Engineer: This site mixes exposed valines and serines on beta strands with acidic loops, so a binder must cover nonpolar surface without stranding polar groups. The target is a PqqD family peptide modification chaperone from a Bacteroidales bacterium, possibly one domain of it.

Target sequence: MSRNTEKINLLNVIPLHDDLVVSSVSVEGNIILSYPRFRNRWMQKYLTPKKKNFYFTVELEKYGTMIWQLIDGQHTVADIMEQMLIEFKDEPQIEDRVLKYIIQLHKDKFIKLYSSIK

Starting antibody Fv: VH: DVQLQQSGAELVRPGASVKLSCKASGYTFTDYIVHWVKQTPVHGLEWIGAIDPKNGKTAYSQKFKGKATKTADKSSSTAYMELRSLTSEDSAVYYCTIRNPSEPESRYWGQGTLVTVSS VL: DIVMTQSPKSMSMSVGERVTLSCKASENVQNLFSWYQQKPEQSPKLLIYGAKRRATGVPDRFTGSGSATDFTLTLSSVQAEDLADYYCGQQKGPQMTFGAGTKLELK

Co-folded model of the target and the binder:
């Protein structure tokens, strides 16, 4: 019940990529997210080793990759879910998996969420 | 310092094959995806394909499928690209260039290998 | 394939002038977009990645802007060492594509 209320509220938001996250693509076509060790620009510049890994990375699998690519500031979570259902209709629990992905992306500060007030 | 040392210039006859190398130093070879790029005055920069040395997975431009084959040797930190059935259209400078997501601005390029296909 | 269209093909400039180079993608590439500089007899060098992020060592007179399909590279005050060919490139998928380049020449 509390979870269902959160699901409905989330469906109406519009996700957008966080400005501090850099994306790239693997040879398989999967998105790789790179985010700075320090979110503060001064600390990132002066405290991160110059010749070592400046960024933490996460490679998204095919579901996360498609979700990430649909996050463009134009799609609501509901819009993303609809397209994921079309692409992966044979996959079990795809709706719940899409919501979990978006919640995790937001929790990890890879995305920002905006109201869908039109 | 990161360095990509490419093999020397090649002069080859039509129909032959050539194998180009790109030797890496100054970084962990398996952390970087190796890309190959062709440059000609007419077509500019054209992507050929990529290889992930960590797992051997590859991607190819549709134009270069069947023309190019990429491999990587972890023990020597060297990427290879073989071009087969050469024609004059294959005469170009070929670059290797690398990508590492944990160092997004680290996009080093080799010095290029000139391949000349003479008839 | 995603086509990258650069303009102009070339331009002649005096040192100190402001220059704006354009690159348009045939489809939305988000910010998976870069600018490169290539001087004669040299390999390409990364200037801008993520559409607007300067690579280490690139002077702050270089500014990248834009997103999605329309991108610009601005030089606020061209220096003699900036005379080169400039290429845009995208990598939205495993494939990279590049623009045809813009040649920046001294007037």
């Amino acid at each position: 019940m509390s979870r269902n209320t959160e699901k409905i509220n989330l469906l109406n938001v519009i996700p957008l990529h966080d400005d501090l996250v850099v994306s790239s693509v693997s040879v398989e076509g999967n998105i790789i997210l790179s985010y700075p060790r320090f979110r503060n620009r001064w600390m990132q510049k002066y405290l991160t080793p110059k010749k070592k890994n400046f960024y933490f990375t996460v490679e998204l699998e095919k579901y996360g990759t498609m979700i990430w690519q649909l996050i463009d500031g134009q799609h609501t979570v509901a819009d993303i879910m609809e397209q994921m259902l079309i692409e992966f209709k044979d996959e079990p629990q795809i709706e719940d998996r899409v919501l979990k992905y978006i919640i995790q992306l937001h929790k990890d500060k890879f995305i920002k969420l905006y109201s869908s007030i039109k | 310092d990161v360095q990509l040392q490419q093999s020397g210039a090649e002069l080859v006859r039509p129909g032959a094959s050539v194998k180009l190398s790109c030797k890496a130093s100054g970084y962990t070879f398996t952390d970087y995806i190796v890309h190959w790029v062709k440059q000609t005055p007419v077509h500019g920069l054209e992507w050929i394909g990529a290889i992930d040395p960590k797992n051997g997975k590859t991607a190819y431009s549709q134009k270069f499928k069947g023309k190019a084959t990429k491999t990587a040797d972890k023990s020597s930190s060297t990427a290879y690209m073989e071009l087969r059935s050469l024609t004059s259209e294959d005469s170009a400078v070929y670059y290797c260039t690398i990508r590492n997501p944990s160092e997004p601005e680290s996009r080093y390029w080799g010095q290029g290998t000139l391949v000349t296909v003479s008839s | 394939d995603i086509v990258m269209t650069q303009s102009p093909k070339s331009m002649s400039m005096s040192v100190g002038e402001r220059v704006t180079l354009s690159c348009k993608a045939s489809e939305n590439v988000q910010n998976l977009f870069s600018w490169y500089q290539q001087k004669p007899e040299q390999s390409p060098k990364l200037l801008i990645y993520g559409a607007k992020r300067r690579a280490t060592g690139v002077p702050d007179r270089f500014t990248g802007s834009g997103s999605a399909t329309d991108f610009t590279l601005t030089l606020s005050s061209v220096q003699a060492e900036d005379l080169a060919d400039y290429y845009c490139g995208q990598q939205k998928g495993p494939q990279m594509t590049f623009g045809a380049g813009t040649k920046l020449e001294l007037k």

Analyst: All structures and outcomes here are computed, and none has experimental confirmation. Numbering is sequential along each chain. Binder residues are marked heavy or light, and each variant builds on the incumbent, the best design so far.

Engineer: Would heavy S102→T + heavy E103→F + light R53→F bind better or worse than the start?

Analyst: Worse, by prediction. Light R53 hydrogen-bonds to the backbone of target D19 and L20, which a phenylalanine side chain cannot do. That may contribute, but the variant has no reliable pose to inspect.

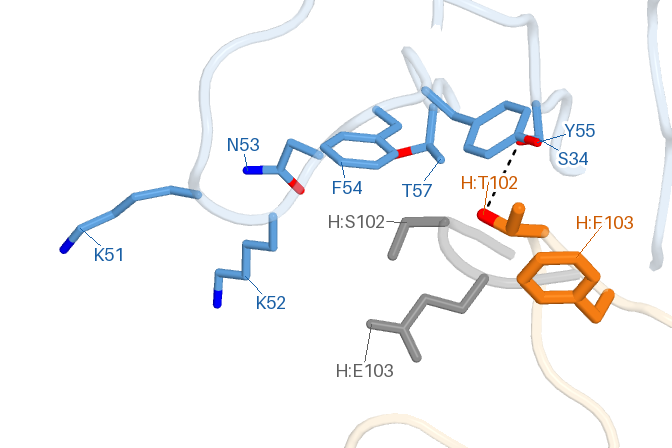
Heavy S102→T + heavy E103→F near target N53 and Y55, with old side chains gray, new ones orange and target residues blue. In every panel, a dashed line is a polar contact in that particular model; the text follows the consensus of the predictions, so the two can differ.

Engineer: Does binding get worse or better with heavy D52→G + heavy E103→K + light R53→E?

Analyst: Far worse, as modelled, with no dependable placement. Glycine removes the side chain resting on target V27, and light E53 could repel target D19.

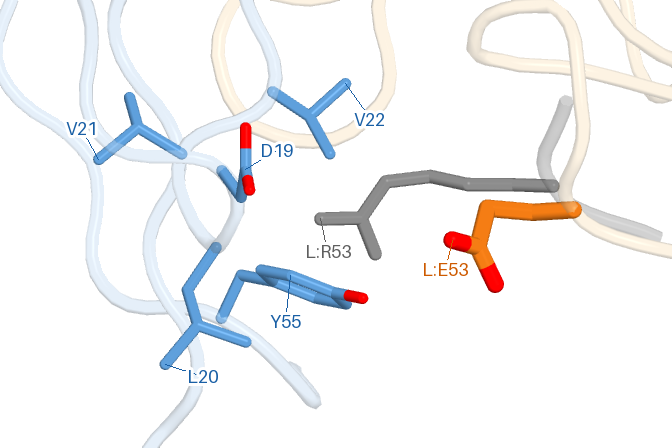
Light R53→E overlaid on the earlier pose, near target D19 and L20.

Engineer: What consequence does heavy P101→N + light L32→Y + light P94→V have?

Analyst: Predicted binding becomes much weaker. Heavy P101 lies against target I32, and light P94 against target V27 and G29. The new contacts are uncertain, but losing two prolines may loosen both CDR3 loops.

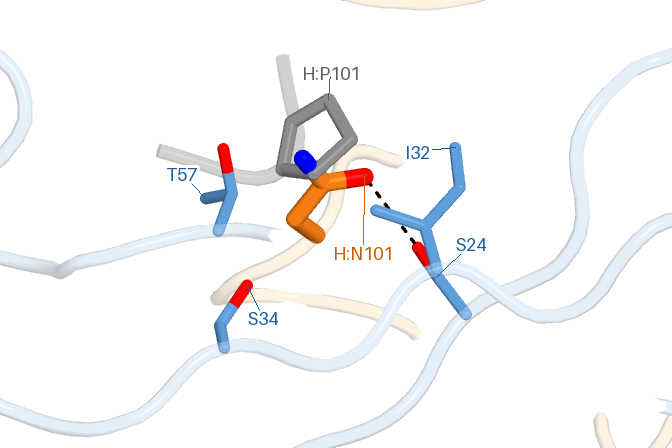
Heavy P101→N near target I32 and S34.

Engineer: Would switching to heavy A50→L + heavy P101→V + heavy E103→G improve our hit?

Analyst: No, a large computed setback, without a trustworthy pose. Of these residues, only heavy P101 makes substantial contact, including a backbone hydrogen bond to target S34, so its loss is my suspect.

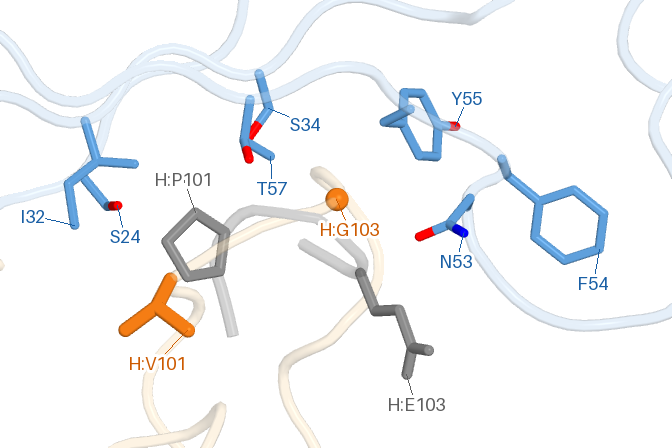
Heavy P101→V + heavy E103→G near target I32, S34 and N53.

Engineer: Would heavy T58→V + light L32→I + light F33→V bind better or worse?

Analyst: Better, by prediction, and it becomes the incumbent. Light I32 meets target S23 as leucine does, heavy 58 still only grazes target V27, and light 33 makes no lasting contact. The contacts leave the gain unexplained.

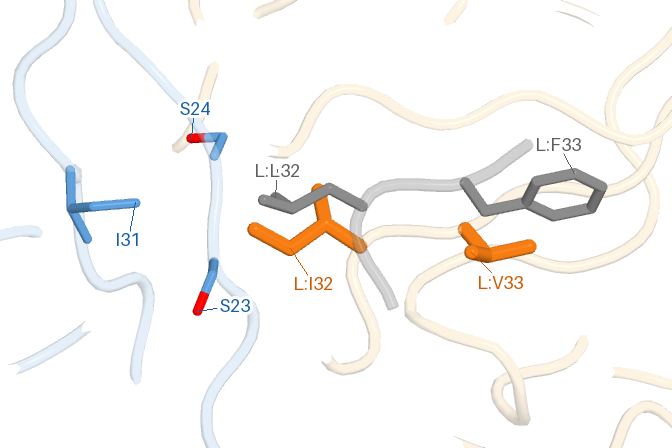
Light L32→I + light F33→V near target S23 and S24.

Engineer: Does binding get worse or better with heavy D52→G + light Y49→M + light T56→S?

Analyst: Far worse, as modelled, and the pose is uncertain. Light Y49, a framework residue, covers target V22. Its ring may matter, though glycine could also unsettle CDR-H2.

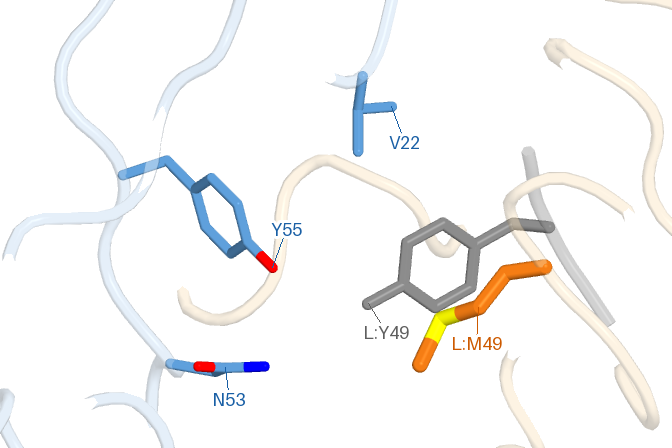
Light Y49→M overlaid on the earlier pose, near target V22.

Engineer: What does heavy A50→V + light N28→R + light Q30→H do to binding?

Analyst: Predicted binding becomes stronger, giving a new incumbent. In CDR-L1, light R28 turns a hydrogen bond with target D72 into a salt bridge, a plausible gain at an acidic loop. Heavy V50 reaches target V27. Light H30 keeps a bond to the backbone of target Q69 but loses those to target W68 and I71.

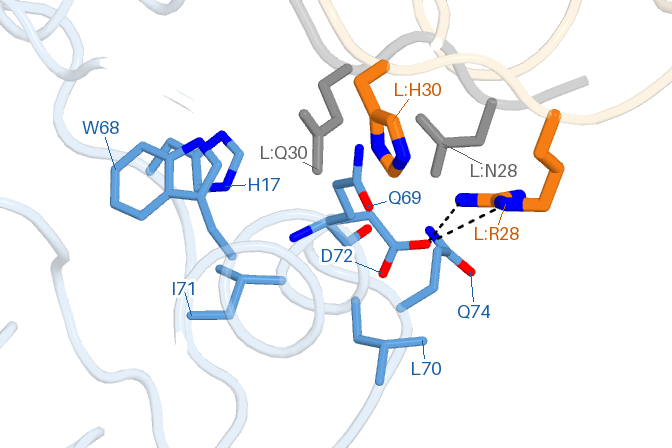
Light Q30→H + light N28→R near target Q69 and D72.

Engineer: Would swapping the incumbent for heavy K57→H + heavy S102→L + light P94→T help?

Analyst: No, a large predicted setback. Heavy 57 trades its salt bridge with target E28 for a hydrogen bond, heavy 102 loses its backbone pairing with target Y55, and light 94 now only brushes target V27. Any of these could be responsible.

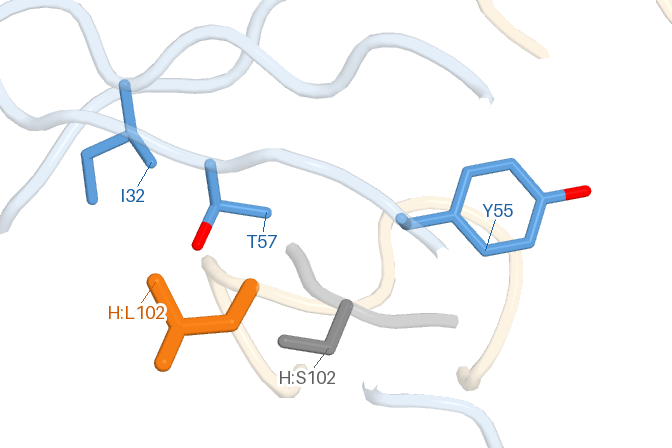
Heavy S102→L near target Y55 and T57.

Engineer: Would heavy S102→T + light R53→H + light G93→D bind better or worse?

Analyst: Neither; the prediction is about the same, so the incumbent stays. Heavy T102 keeps the backbone pairing and adds contact with target F54 and T57, perhaps offsetting light H53's loss of target L20 and V22.

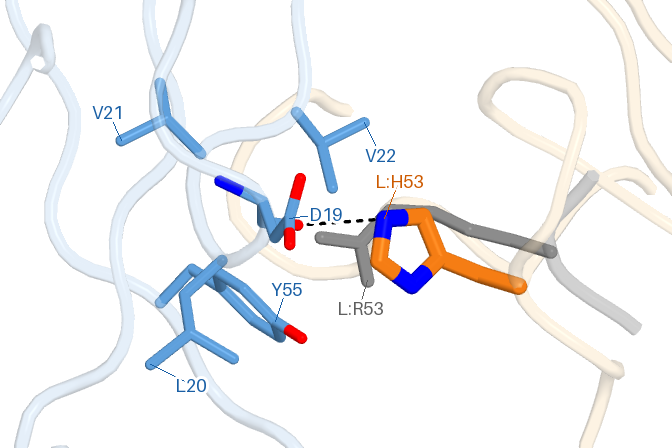
Light R53→H near target D19, L20 and V22.

Engineer: Does binding get worse or better with heavy S102→D + light R28→N + light I32→L?

Analyst: Far worse, as computed. The pose moves, the salt bridge to target D72 and the pairing with target Y55 disappear, and light 32 leaves target S23 for Q69. Those polar links may hold the binder in register.

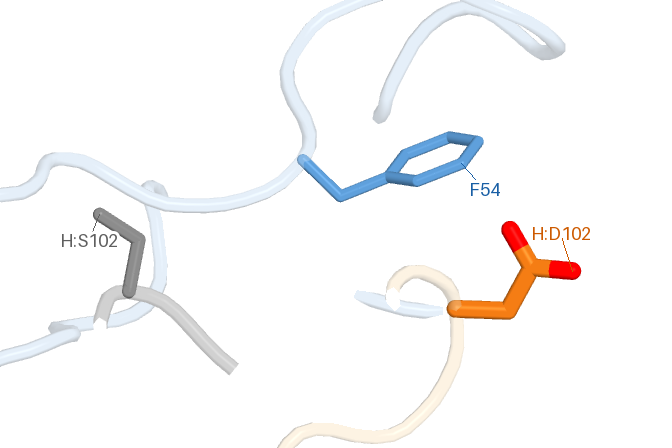
Heavy S102→D near target F54, with the old binder overlaid on the new pose.

Engineer: What consequence does light Y49→F + light K52→R + light G93→Q have?

Analyst: Essentially none for predicted binding, and the incumbent stays. Light F49 still covers target V22, suggesting the hydroxyl is dispensable. Light 52 loses a salt bridge to target D19, while light R53 gains a possibly compensating hydrogen bond to target Y55.

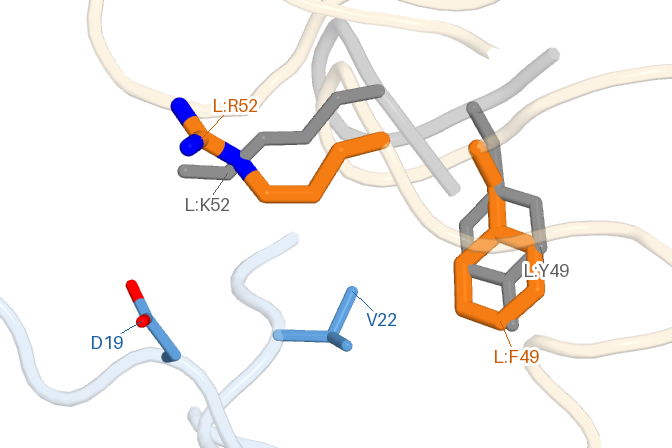
Light Y49→F + light K52→R near target D19 and V22.

Engineer: Would heavy D52→L + light H30→S + light Y49→M improve our hit?

Analyst: No, a large modelled setback. Light S30 touches target Q69 but no longer bonds to its backbone, perhaps being too short. The other replacements keep their contacts, though both positions also change in an earlier losing variant.

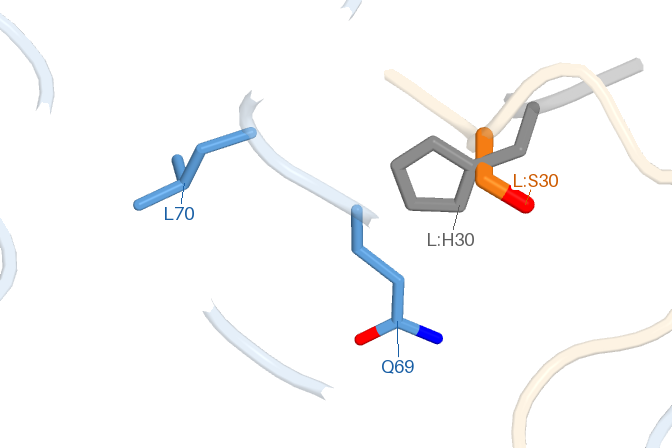
Light H30→S near target Q69 and L70.

Engineer: Would heavy D52→L + heavy S102→A + light R53→T bind better or worse?

Analyst: Much worse, by prediction. Heavy A102 retains the backbone pairing, whereas light T53 lets go of target D19, L20 and V22. Arginine's reach probably matters, but heavy L52 may share the blame.

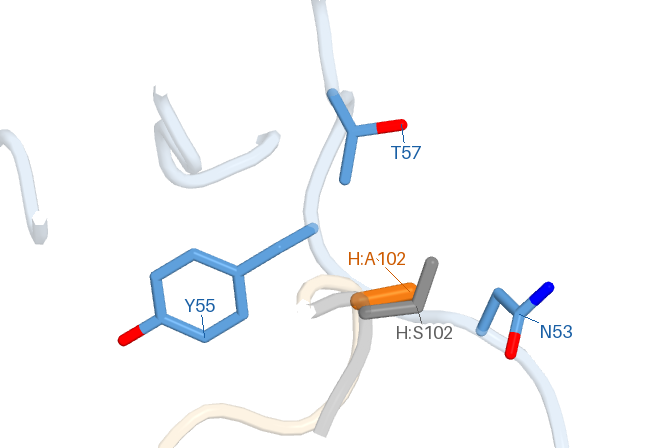
Heavy S102→A near target Y55.

Engineer: Does binding get worse or better with heavy P101→L + light I32→V + light G93→D?

Analyst: Worse, as modelled. Heavy L101 spreads across target S24, V25 and S26 but loses the bond to target S34, and the shorter light V32 scarcely reaches target S23. The broader packing apparently cannot compensate.

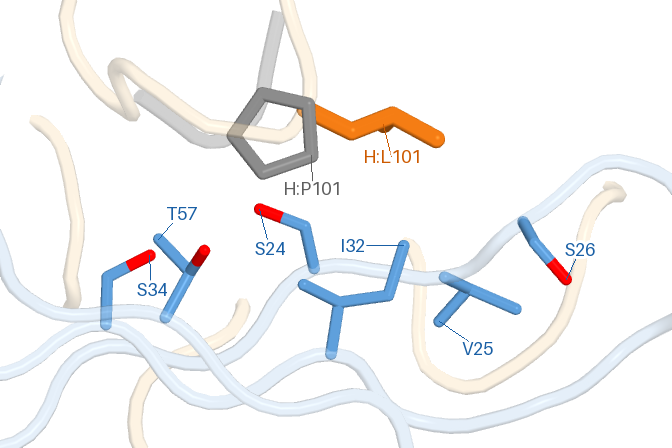
Heavy P101→L near target S24, V25, S26 and S34.

Engineer: What does heavy K57→F + heavy S102→Y + light Q91→F do to binding?

Analyst: Expected binding becomes far weaker, with no reliable pose. Heavy F57 cannot form the salt bridge to target E28, and three new rings may crowd the strands.

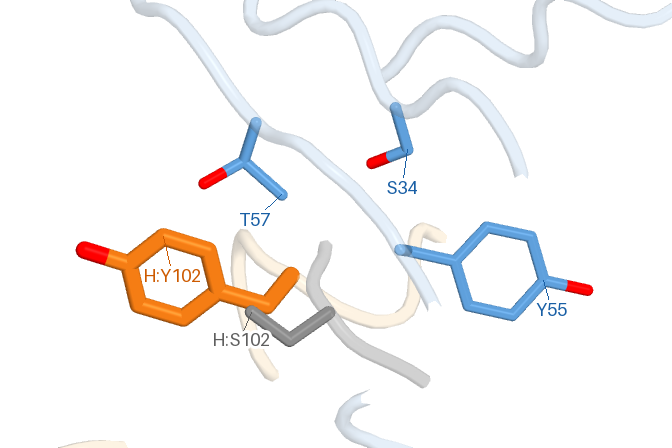
Heavy S102→Y near target S34, Y55 and T57.

Engineer: Would swapping the incumbent for heavy V50→A + light H30→Q + light K92→S help?

Analyst: Yes, a predicted improvement, and it is carried forward. Heavy A50 eases off target V27, light Q30 holds target Q69 as histidine does, and light 92 has no stable contact either way, so the contacts offer no clear cause. Two replacements are reversions, which hints that light R28 drives the earlier gain.

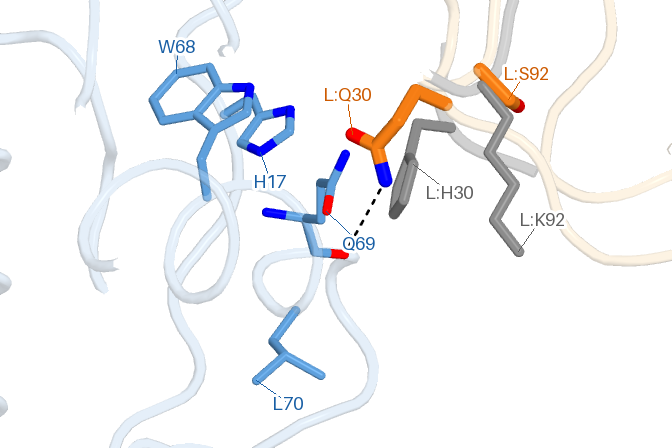
Light H30→Q + light K92→S near target W68 and Q69.

Engineer: Would heavy D52→T + light Y49→S + light G93→E bind better or worse?

Analyst: Far worse, by prediction. Light S49 loses target V22, the binder shifts, and heavy P101 parts from target I32 and S34. Removing the ring may unseat the interface, though no replacement is isolated.

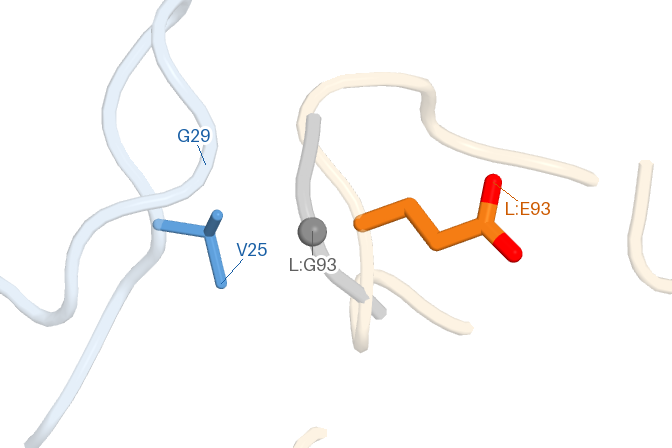
Light G93→E near target V25 and G29.

Engineer: Which design is best overall?

Analyst: The one carrying heavy T58→V + light N28→R + light L32→I + light F33→V + light K92→S. It is predicted to bind far better than the start, with a confidently modelled interface.

Final sequence: VH: DVQLQQSGAELVRPGASVKLSCKASGYTFTDYIVHWVKQTPVHGLEWIGAIDPKNGKVAYSQKFKGKATKTADKSSSTAYMELRSLTSEDSAVYYCTIRNPSEPESRYWGQGTLVTVSS VL: DIVMTQSPKSMSMSVGERVTLSCKASERVQNIVSWYQQKPEQSPKLLIYGAKRRATGVPDRFTGSGSATDFTLTLSSVQAEDLADYYCGQQSGPQMTFGAGTKLELK

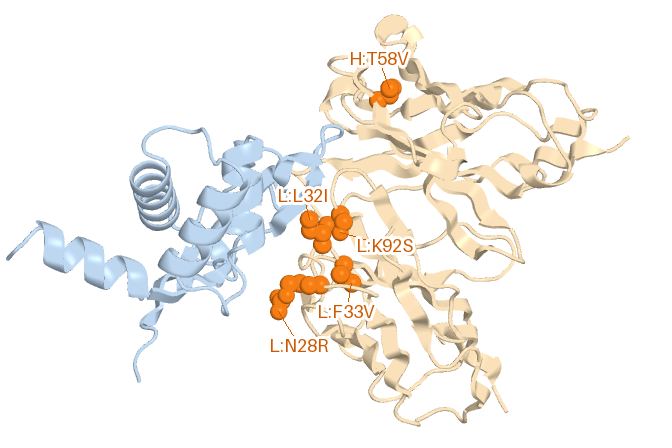
The final complex, with the target pale blue, the binder pale orange and side chains that differ from the start as orange spheres.

Engineer: What does this target want from a binder?

Analyst: The predictions favor positive side chains at its acidic loops: light R28 for target D72 and heavy K57 for target E28. They also favor hydrogen-bond donors long enough to reach its backbone, with light R53 at target D19 and L20, and light Q30 at target Q69.

Over the strands, they favor an aromatic ring at light 49 on target V22, isoleucine at light 32 on target S23 and S24, and serine or perhaps threonine at heavy 102, pairing with the backbone of target Y55. Prolines supply compact packing: heavy P101 on target I32, heavy P104 on target V22 and Y55, and light P94 on target V27.

They disfavor replacing heavy D52 or heavy P101, putting bulk or an acid at heavy 102, and removing the ring at light 49. Because replacements always come in groups, each preference remains an inference.